# Mutating a helical minibinder against a Chitinophaga TNase-like protein

The target is a TNase-like domain-containing protein from Chitinophaga.

Target sequence: MPTRFNLVLVFFLCFLTQQLTAHTTVKKAPVKVKGKVVRIIDGDTFELLVKKETYKIRLSAIDAPEKGQDYYQKSRQALADLIFGKMVTVELLNKDRYQRWIGDVYSSNNEYVNGWLIADGHAWHYTKYSKSAPLAAAEANARRQKLGLWAQANPIAPWLFREESKQIGNGKDRTGKKKGPKGKKGVRT

The site of interest spans strands, a helix and a loop. It mixes nonpolar target residues, such as V38, L49, A80 and F84, with polar and charged ones, including K36, R39, T54, Q77, D81 and K86.

The binder has 64 residues and two helices.

Starting sequence: MGPTEEEKAQMREDMQTLKDILQTLYAGEFSPEEIAEEIRIQSGLYLGYLRRAAARRAARAAAQ

Predicted starting complex, target first:
Amino acid sequence: MPTRFNLVLVFFLCFLTQQLTAHTTVKKAPVKVKGKVVRIIDGDTFELLVKKETYKIRLSAIDAPEKGQDYYQKSRQALADLIFGKMVTVELLNKDRYQRWIGDVYSSNNEYVNGWLIADGHAWHYTKYSKSAPLAAAEANARRQKLGLWAQANPIAPWLFREESKQIGNGKDRTGKKKGPKGKKGVRT
Amino acid sequence: MGPTEEEKAQMREDMQTLKDILQTLYAGEFSPEEIAEEIRIQSGLYLGYLRRAAARRAARAAAQ
């Protein structure tokens, strides 16, 4: 039979293990850069000037309407209205294969730009790459209020639009390019 | 009546931002046709921002 002392020792060892694990699992601070927004590419991608270098930034966790999709121009203008020409802070998460930095973007007033775009209906929560409950809730609220792109009768997710365009658009690509046997288009995220 | 010192400072900031935008486009790999279109796009986006920022300031002032 275990005694009171044995149970106390077990709890003490578990407590010490939890304390050591919690203490040693402190995440390193993310790499942060601060710069001026000097080019808006689309509703989720921009160029940041840091000193004399430009960084191509892709907003994490969101997906904006694609070129050729309804709301594309409005989504791009919404990003511009929020950050163009302003100093922003970007928490860099990773670099993708297209040499874009995936990041969380904050205004000079410390507003979360990625979340603001979702909350106002200017972009989708990209659920393939994000399980954020706050972003999901912000999107759900924007849908209920029919904000921005949610005022459209049948909004189509950008990732579905990209798939649909690949299946239909061999002869309908606005650039006039055909799908080749080994041709690869850049993947936009 | 000429612009206030505050208005002059804002104008200088806006002009510097336009310069930074154009310098970034110049450093890019664009054909002559592409650079002209990109300048039109970026200038339109920035002007749209400036107009909406002015409208928001006016709306706040009216609500005071």

All structures and outcomes here are computed, and none is measured. Each step is compared with the baseline, the best design so far. The first baseline is the starting design, which the model cannot place reliably on the target.

## Step 1: E38N+L45V

With E38N+L45V, predicted affinity falls. The binder's second helix loses a negative charge and trades leucine for a smaller, beta-branched side chain. Neither design docks convincingly, so contacts cannot explain the drop.

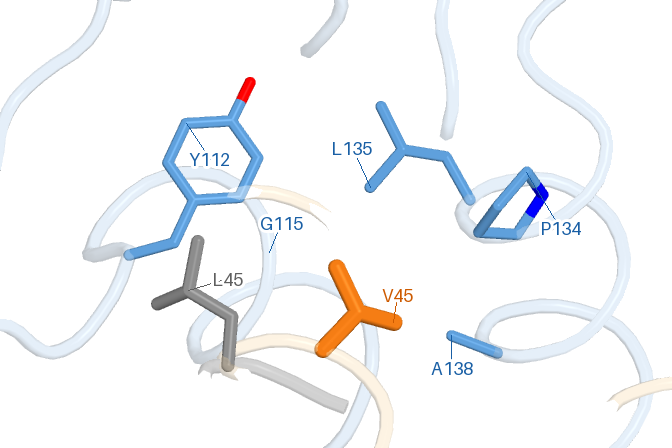
L45V, with the old binder overlaid on the new pose, shows the old side chain in gray, the new in orange, and target Y112, G115, P134, L135 and A138 in blue. Dashes in these pictures mark polar contacts in a single prediction; some don't hold up in repeat predictions, and the text doesn't count them.

## Step 2: E13K

E13K is predicted to be deleterious. It reverses a charge on the binder's first helix, but placement remains uncertain and no target partner can be assigned.

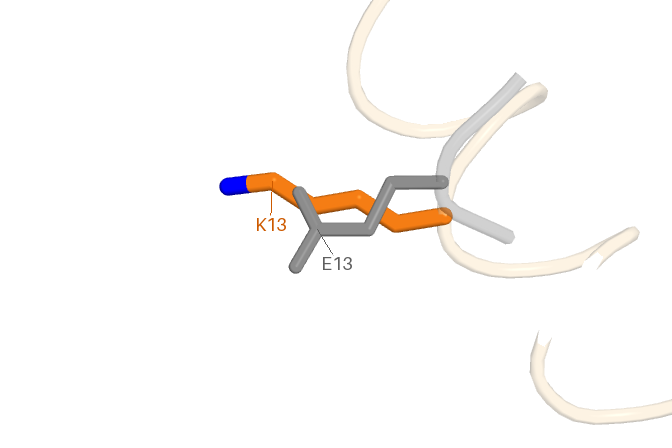
E13K is shown with no target residue near enough to draw.

## Step 3: I21R+Q42D

The I21R+Q42D variant is less likely to bind, by the model. Each binder helix gains a charge, replacing a hydrophobic group in the first and a neutral amide in the second. No dependable pose emerges to show why this matters.

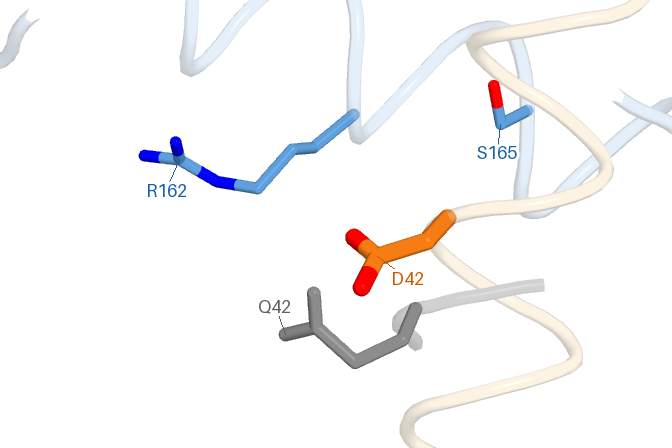
Q42D appears with target R162 and S165, the old binder overlaid on the new pose.

## Step 4: D20E+Q42W

Predicted affinity falls with D20E+Q42W. An acid on the binder's first helix lengthens, and a bulky aromatic ring enters the second. The binding mode stays unresolved.

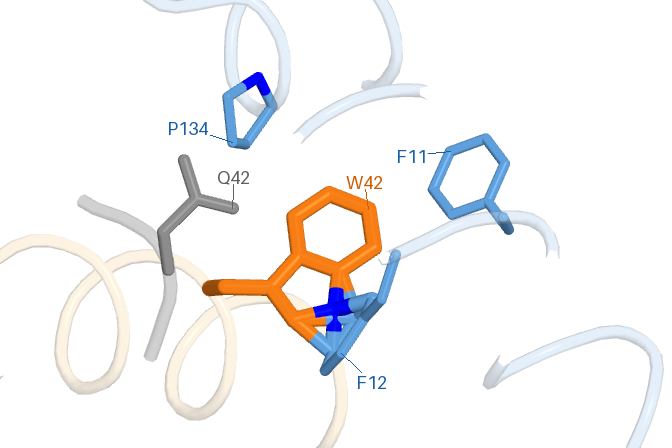
Q42W appears with target F11, F12 and P134, the old binder overlaid on the new pose.

## Step 5: Q10E

Q10E makes binding less likely, by the model. An amide on the binder's first helix becomes an acid of similar size, again without trustworthy contacts to interpret.

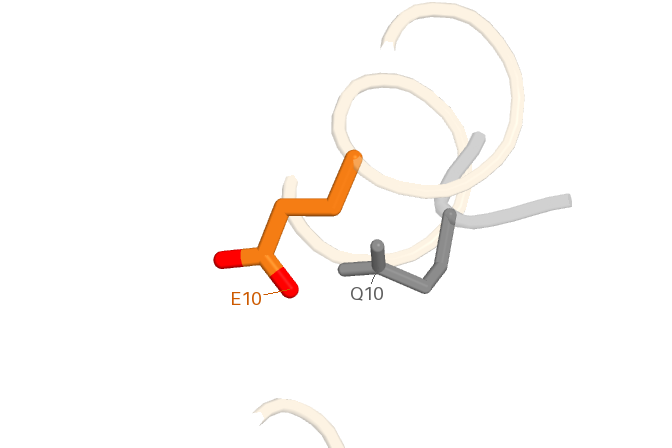
Q10E is shown with no target residue in drawing range.

## Step 6: Y49R

Y49R is predicted to be deleterious. A flexible cation replaces an aromatic side chain on the binder's second helix, and the complex remains too uncertain to suggest a cause.

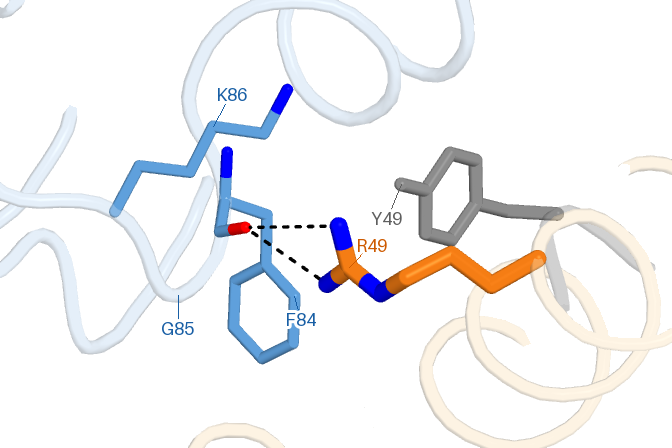
Y49R appears with target F84, G85 and K86, the old binder overlaid on the new pose.

## Step 7: I21V+L45I

For I21V+L45I, predicted affinity falls. Both mutations keep hydrophobic character while altering shape, and the binder still finds no settled position. The starting design remains the baseline.

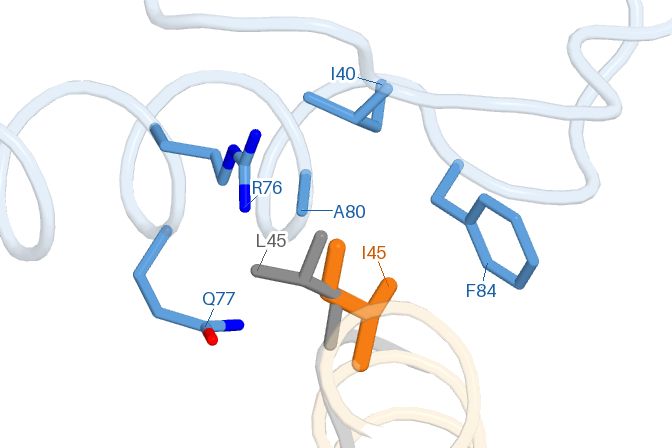
L45I is shown with target I40, R76, Q77, A80 and F84.

## Step 8: F30M+Y49R

F30M+Y49R is predicted to be beneficial, and the model now places the binder with confidence. Binder R49 lies against target A80, D81, F84 and K86 and hydrogen-bonds to the F84 backbone. Arginine's long stem and polar tip suit this mixed surface, although K86 brings a like charge close.

M30, in the binder's loop, makes no consistent target contact. Since Y49R alone is unfavorable, F30M matters here, perhaps through the arrangement of the helices. It is never tested alone. Both mutations enter the baseline.

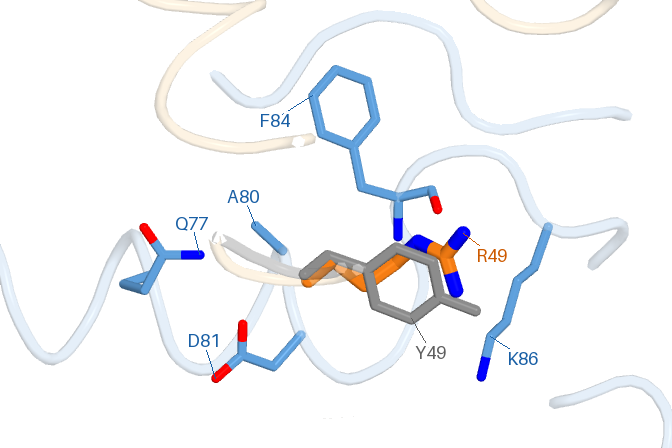
Y49R is shown with target Q77, A80, D81, F84 and K86.

## Step 9: G44A

With G44A, predicted affinity falls sharply. G44, on the binder's second helix, only grazes target Q77, yet adding a methyl group leaves no reliable pose. The helix may need glycine's small size to approach closely.

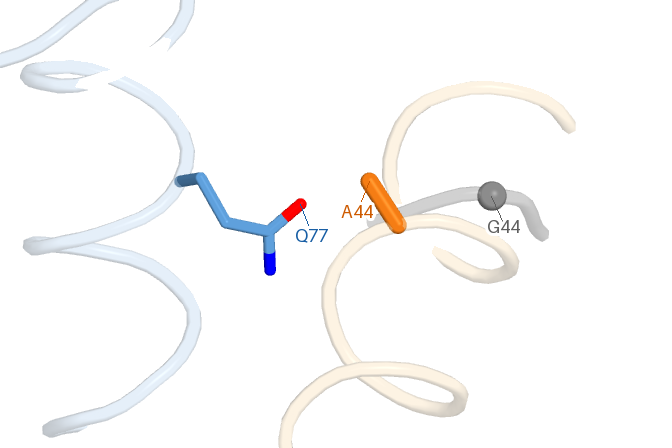
G44A appears with target Q77, the variant overlaid on the earlier pose.

## Step 10: E38H+L45F

The E38H+L45F variant is far less likely to bind, by the model. In the baseline, binder E38 forms a salt bridge with target R39. Binder L45 nestles among target I40, R76, Q77, A80 and F84, its backbone hydrogen-bonded to Q77.

The variant has no dependable placement. Histidine probably forfeits the charge pairing, and phenylalanine may crowd the leucine's niche, but their effects cannot be separated.

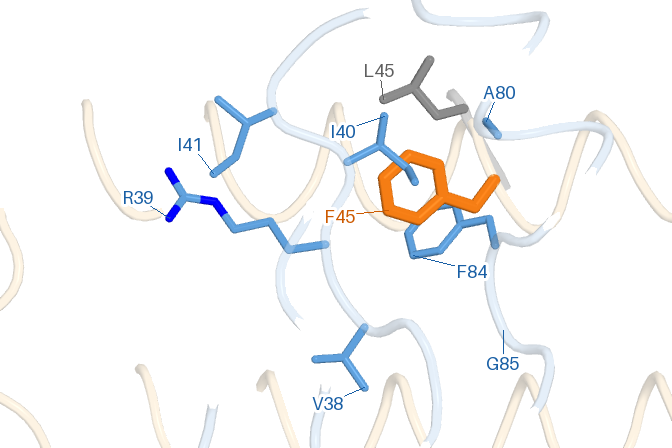
L45F appears with target residues including R39, I40, A80 and F84, the variant overlaid on the earlier pose.

## Step 11: D20F

D20F is predicted to be strongly deleterious. D20, on the binder's first helix, forms a salt bridge with target K36 and rests against target L49. Phenylalanine might suit a neighboring leucine, but it cannot replace the charge pair, which may be why docking becomes uncertain.

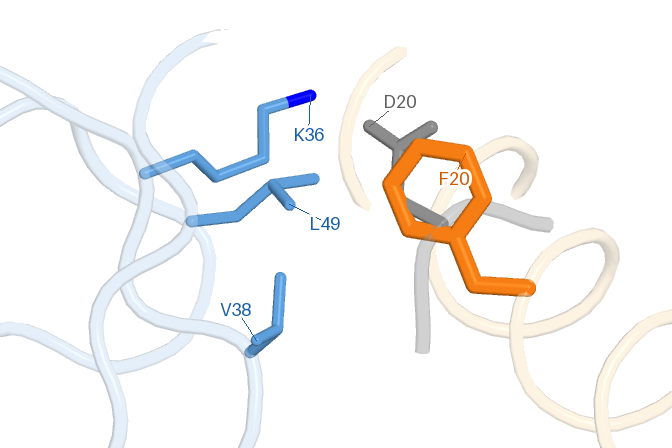
D20F appears with target K36, V38 and L49, the variant overlaid on the earlier pose.

## Step 12: D20E+R49K

Predicted affinity falls steeply with D20E+R49K. Both charges are preserved, yet the pose is no longer defined. Glutamate's extra length could disturb pairing with target K36, or lysine could miss arginine's hydrogen bond to the target F84 backbone. This step cannot distinguish the two.

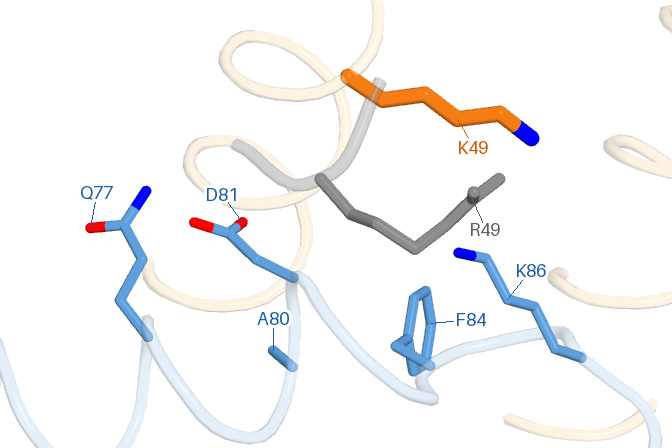
R49K is shown with target Q77, A80, D81, F84 and K86.

## Step 13: Q23E+R51D

With Q23E+R51D, predicted affinity rises. Neither position, one on each binder helix, touches the target consistently before or after, so direct contacts do not explain the gain. A more negative binder may better complement the site's lysines and arginines. Both mutations are carried forward.

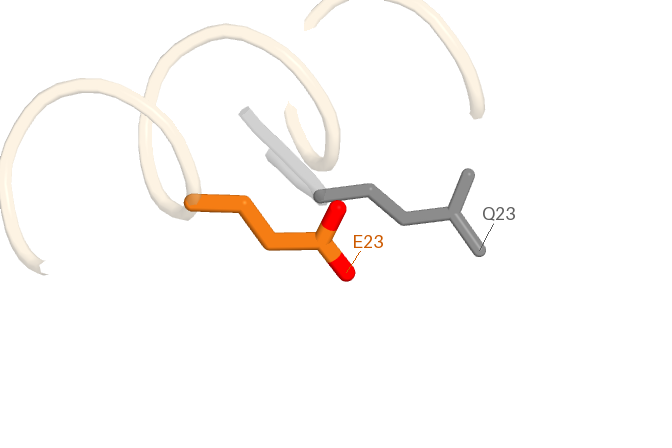
Q23E is shown with no target residue close enough to include.

## Step 14: D20E

D20E alone makes binding far less likely, by the model. Binder D20 still pairs with target K36 and touches target L49 in the baseline, whereas the variant cannot be placed reliably. Together with D20F, this suggests that the pose depends on aspartate's short reach as well as its charge. D20E could also account for step 12, leaving the effect of R49K unknown.

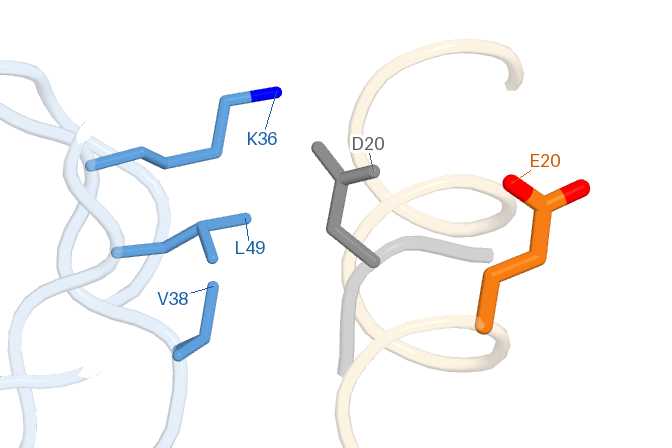
D20E appears with target K36, V38 and L49, the variant overlaid on the earlier pose.

## Step 15: Q16D+L45H

Q16D+L45H is predicted to be highly deleterious. Binder Q16 only brushes target K36, while binder L45 fills the patch around target I40, A80 and F84. The variant loses its defined pose. Polar histidine may fit that patch poorly, though Q16D could contribute too.

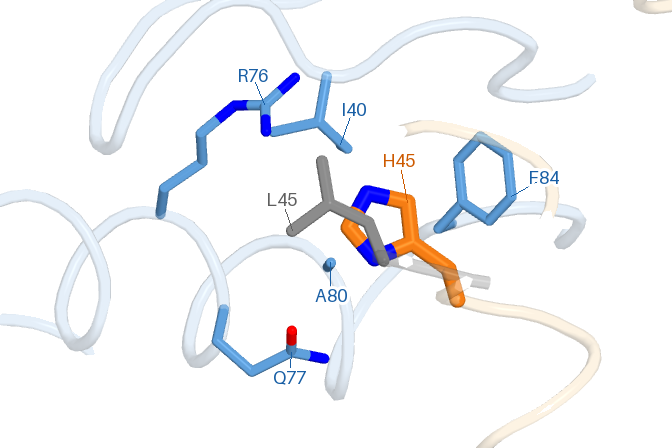
L45H is shown with target I40, R76, Q77, A80 and F84.

## Step 16: L25E

Predicted affinity rises greatly with L25E. On the binder's first helix, leucine lies against target R39, whereas glutamate hydrogen-bonds to target T54, and the pose shifts.

Binder D14 gains a salt bridge with target K36, binder M15 meets target F84, and binder L18 settles against target R39. Binder T17 gives up its hydrogen bond to target K36 and its packing with K36 and G85. The benefit probably reflects this wider rearrangement as well as the new hydrogen bond. L25E joins the baseline.

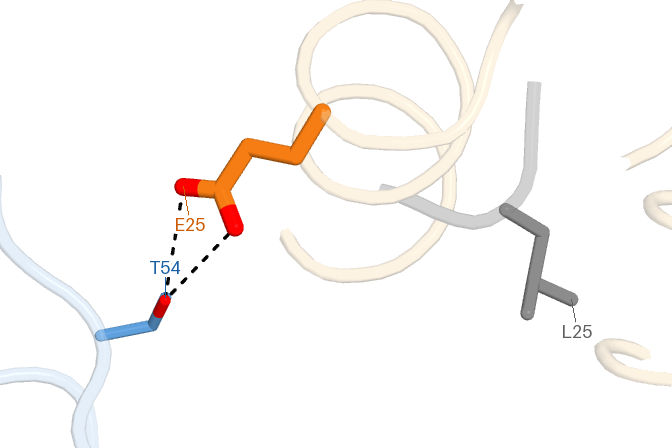
L25E appears with target T54, the old binder overlaid on the new pose.

## Step 17: R49L

R49L is predicted to be roughly neutral. Leucine keeps contact with target A80 and D81 and packs against F84, while binder L45 regains contact with target I40. The hydrogen bond to the F84 backbone disappears, but so does the like charge beside target K86, and these effects may cancel. The baseline keeps R49.

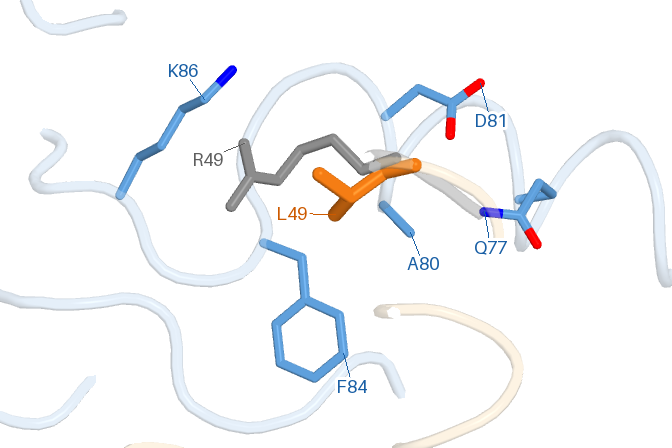
R49L is shown with target Q77, A80, D81, F84 and K86.

## The resulting design

The best design is that of step 16, carrying Q23E+L25E+F30M+Y49R+R51D. It has a confidently modelled interface and is predicted to be far more likely to bind than the start.

Final sequence: MGPTEEEKAQMREDMQTLKDILETEYAGEMSPEEIAEEIRIQSGLYLGRLDRAAARRAARAAAQ

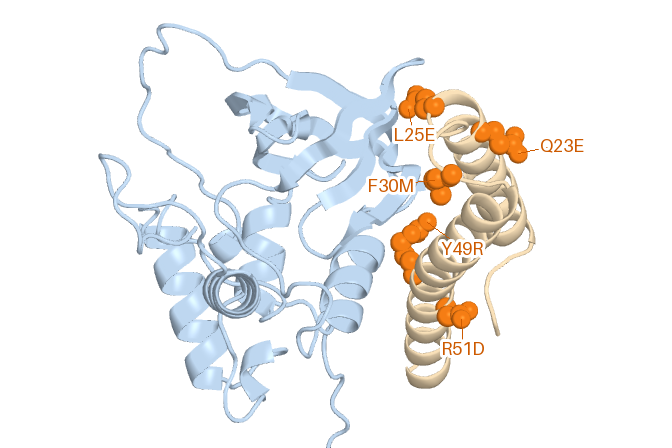
The whole final complex shows the target in pale blue and the binder in pale orange, with side chains that differ from the start as orange spheres.

## What this target wants from a binder

The predictions favor hydrophobic packing flanked by well-placed acids. On the binder's first helix, M15 meets target F84, L18 meets target R39, and I21 covers target V38, L49 and T54. Binder D14 pairs with target K36, while binder E25 and the adjacent loop's Y26 hydrogen-bond to target T54 and E47, respectively. At position 25, glutamate is strongly favored over leucine.

On the second helix, the modelled interface pairs binder E38 with target R39 and binder R52 with target D81. Between them, binder Q42, L45 and Y46 gather around target F84, with Q42 also hydrogen-bonding to the target I40 backbone. Binder position 49 accepts arginine or leucine, so a positive charge appears optional there. Away from the interface, the predictions support keeping M30 and the E23 and D51 pair.

The predictions argue against enlarging binder G44 or replacing binder D20, even with glutamate, although both are tested only before the pose shifts and D20 is not among the final contacts. They also favor leaving binder L45 alone: every variant that replaces it fares worse, though each carries a second mutation.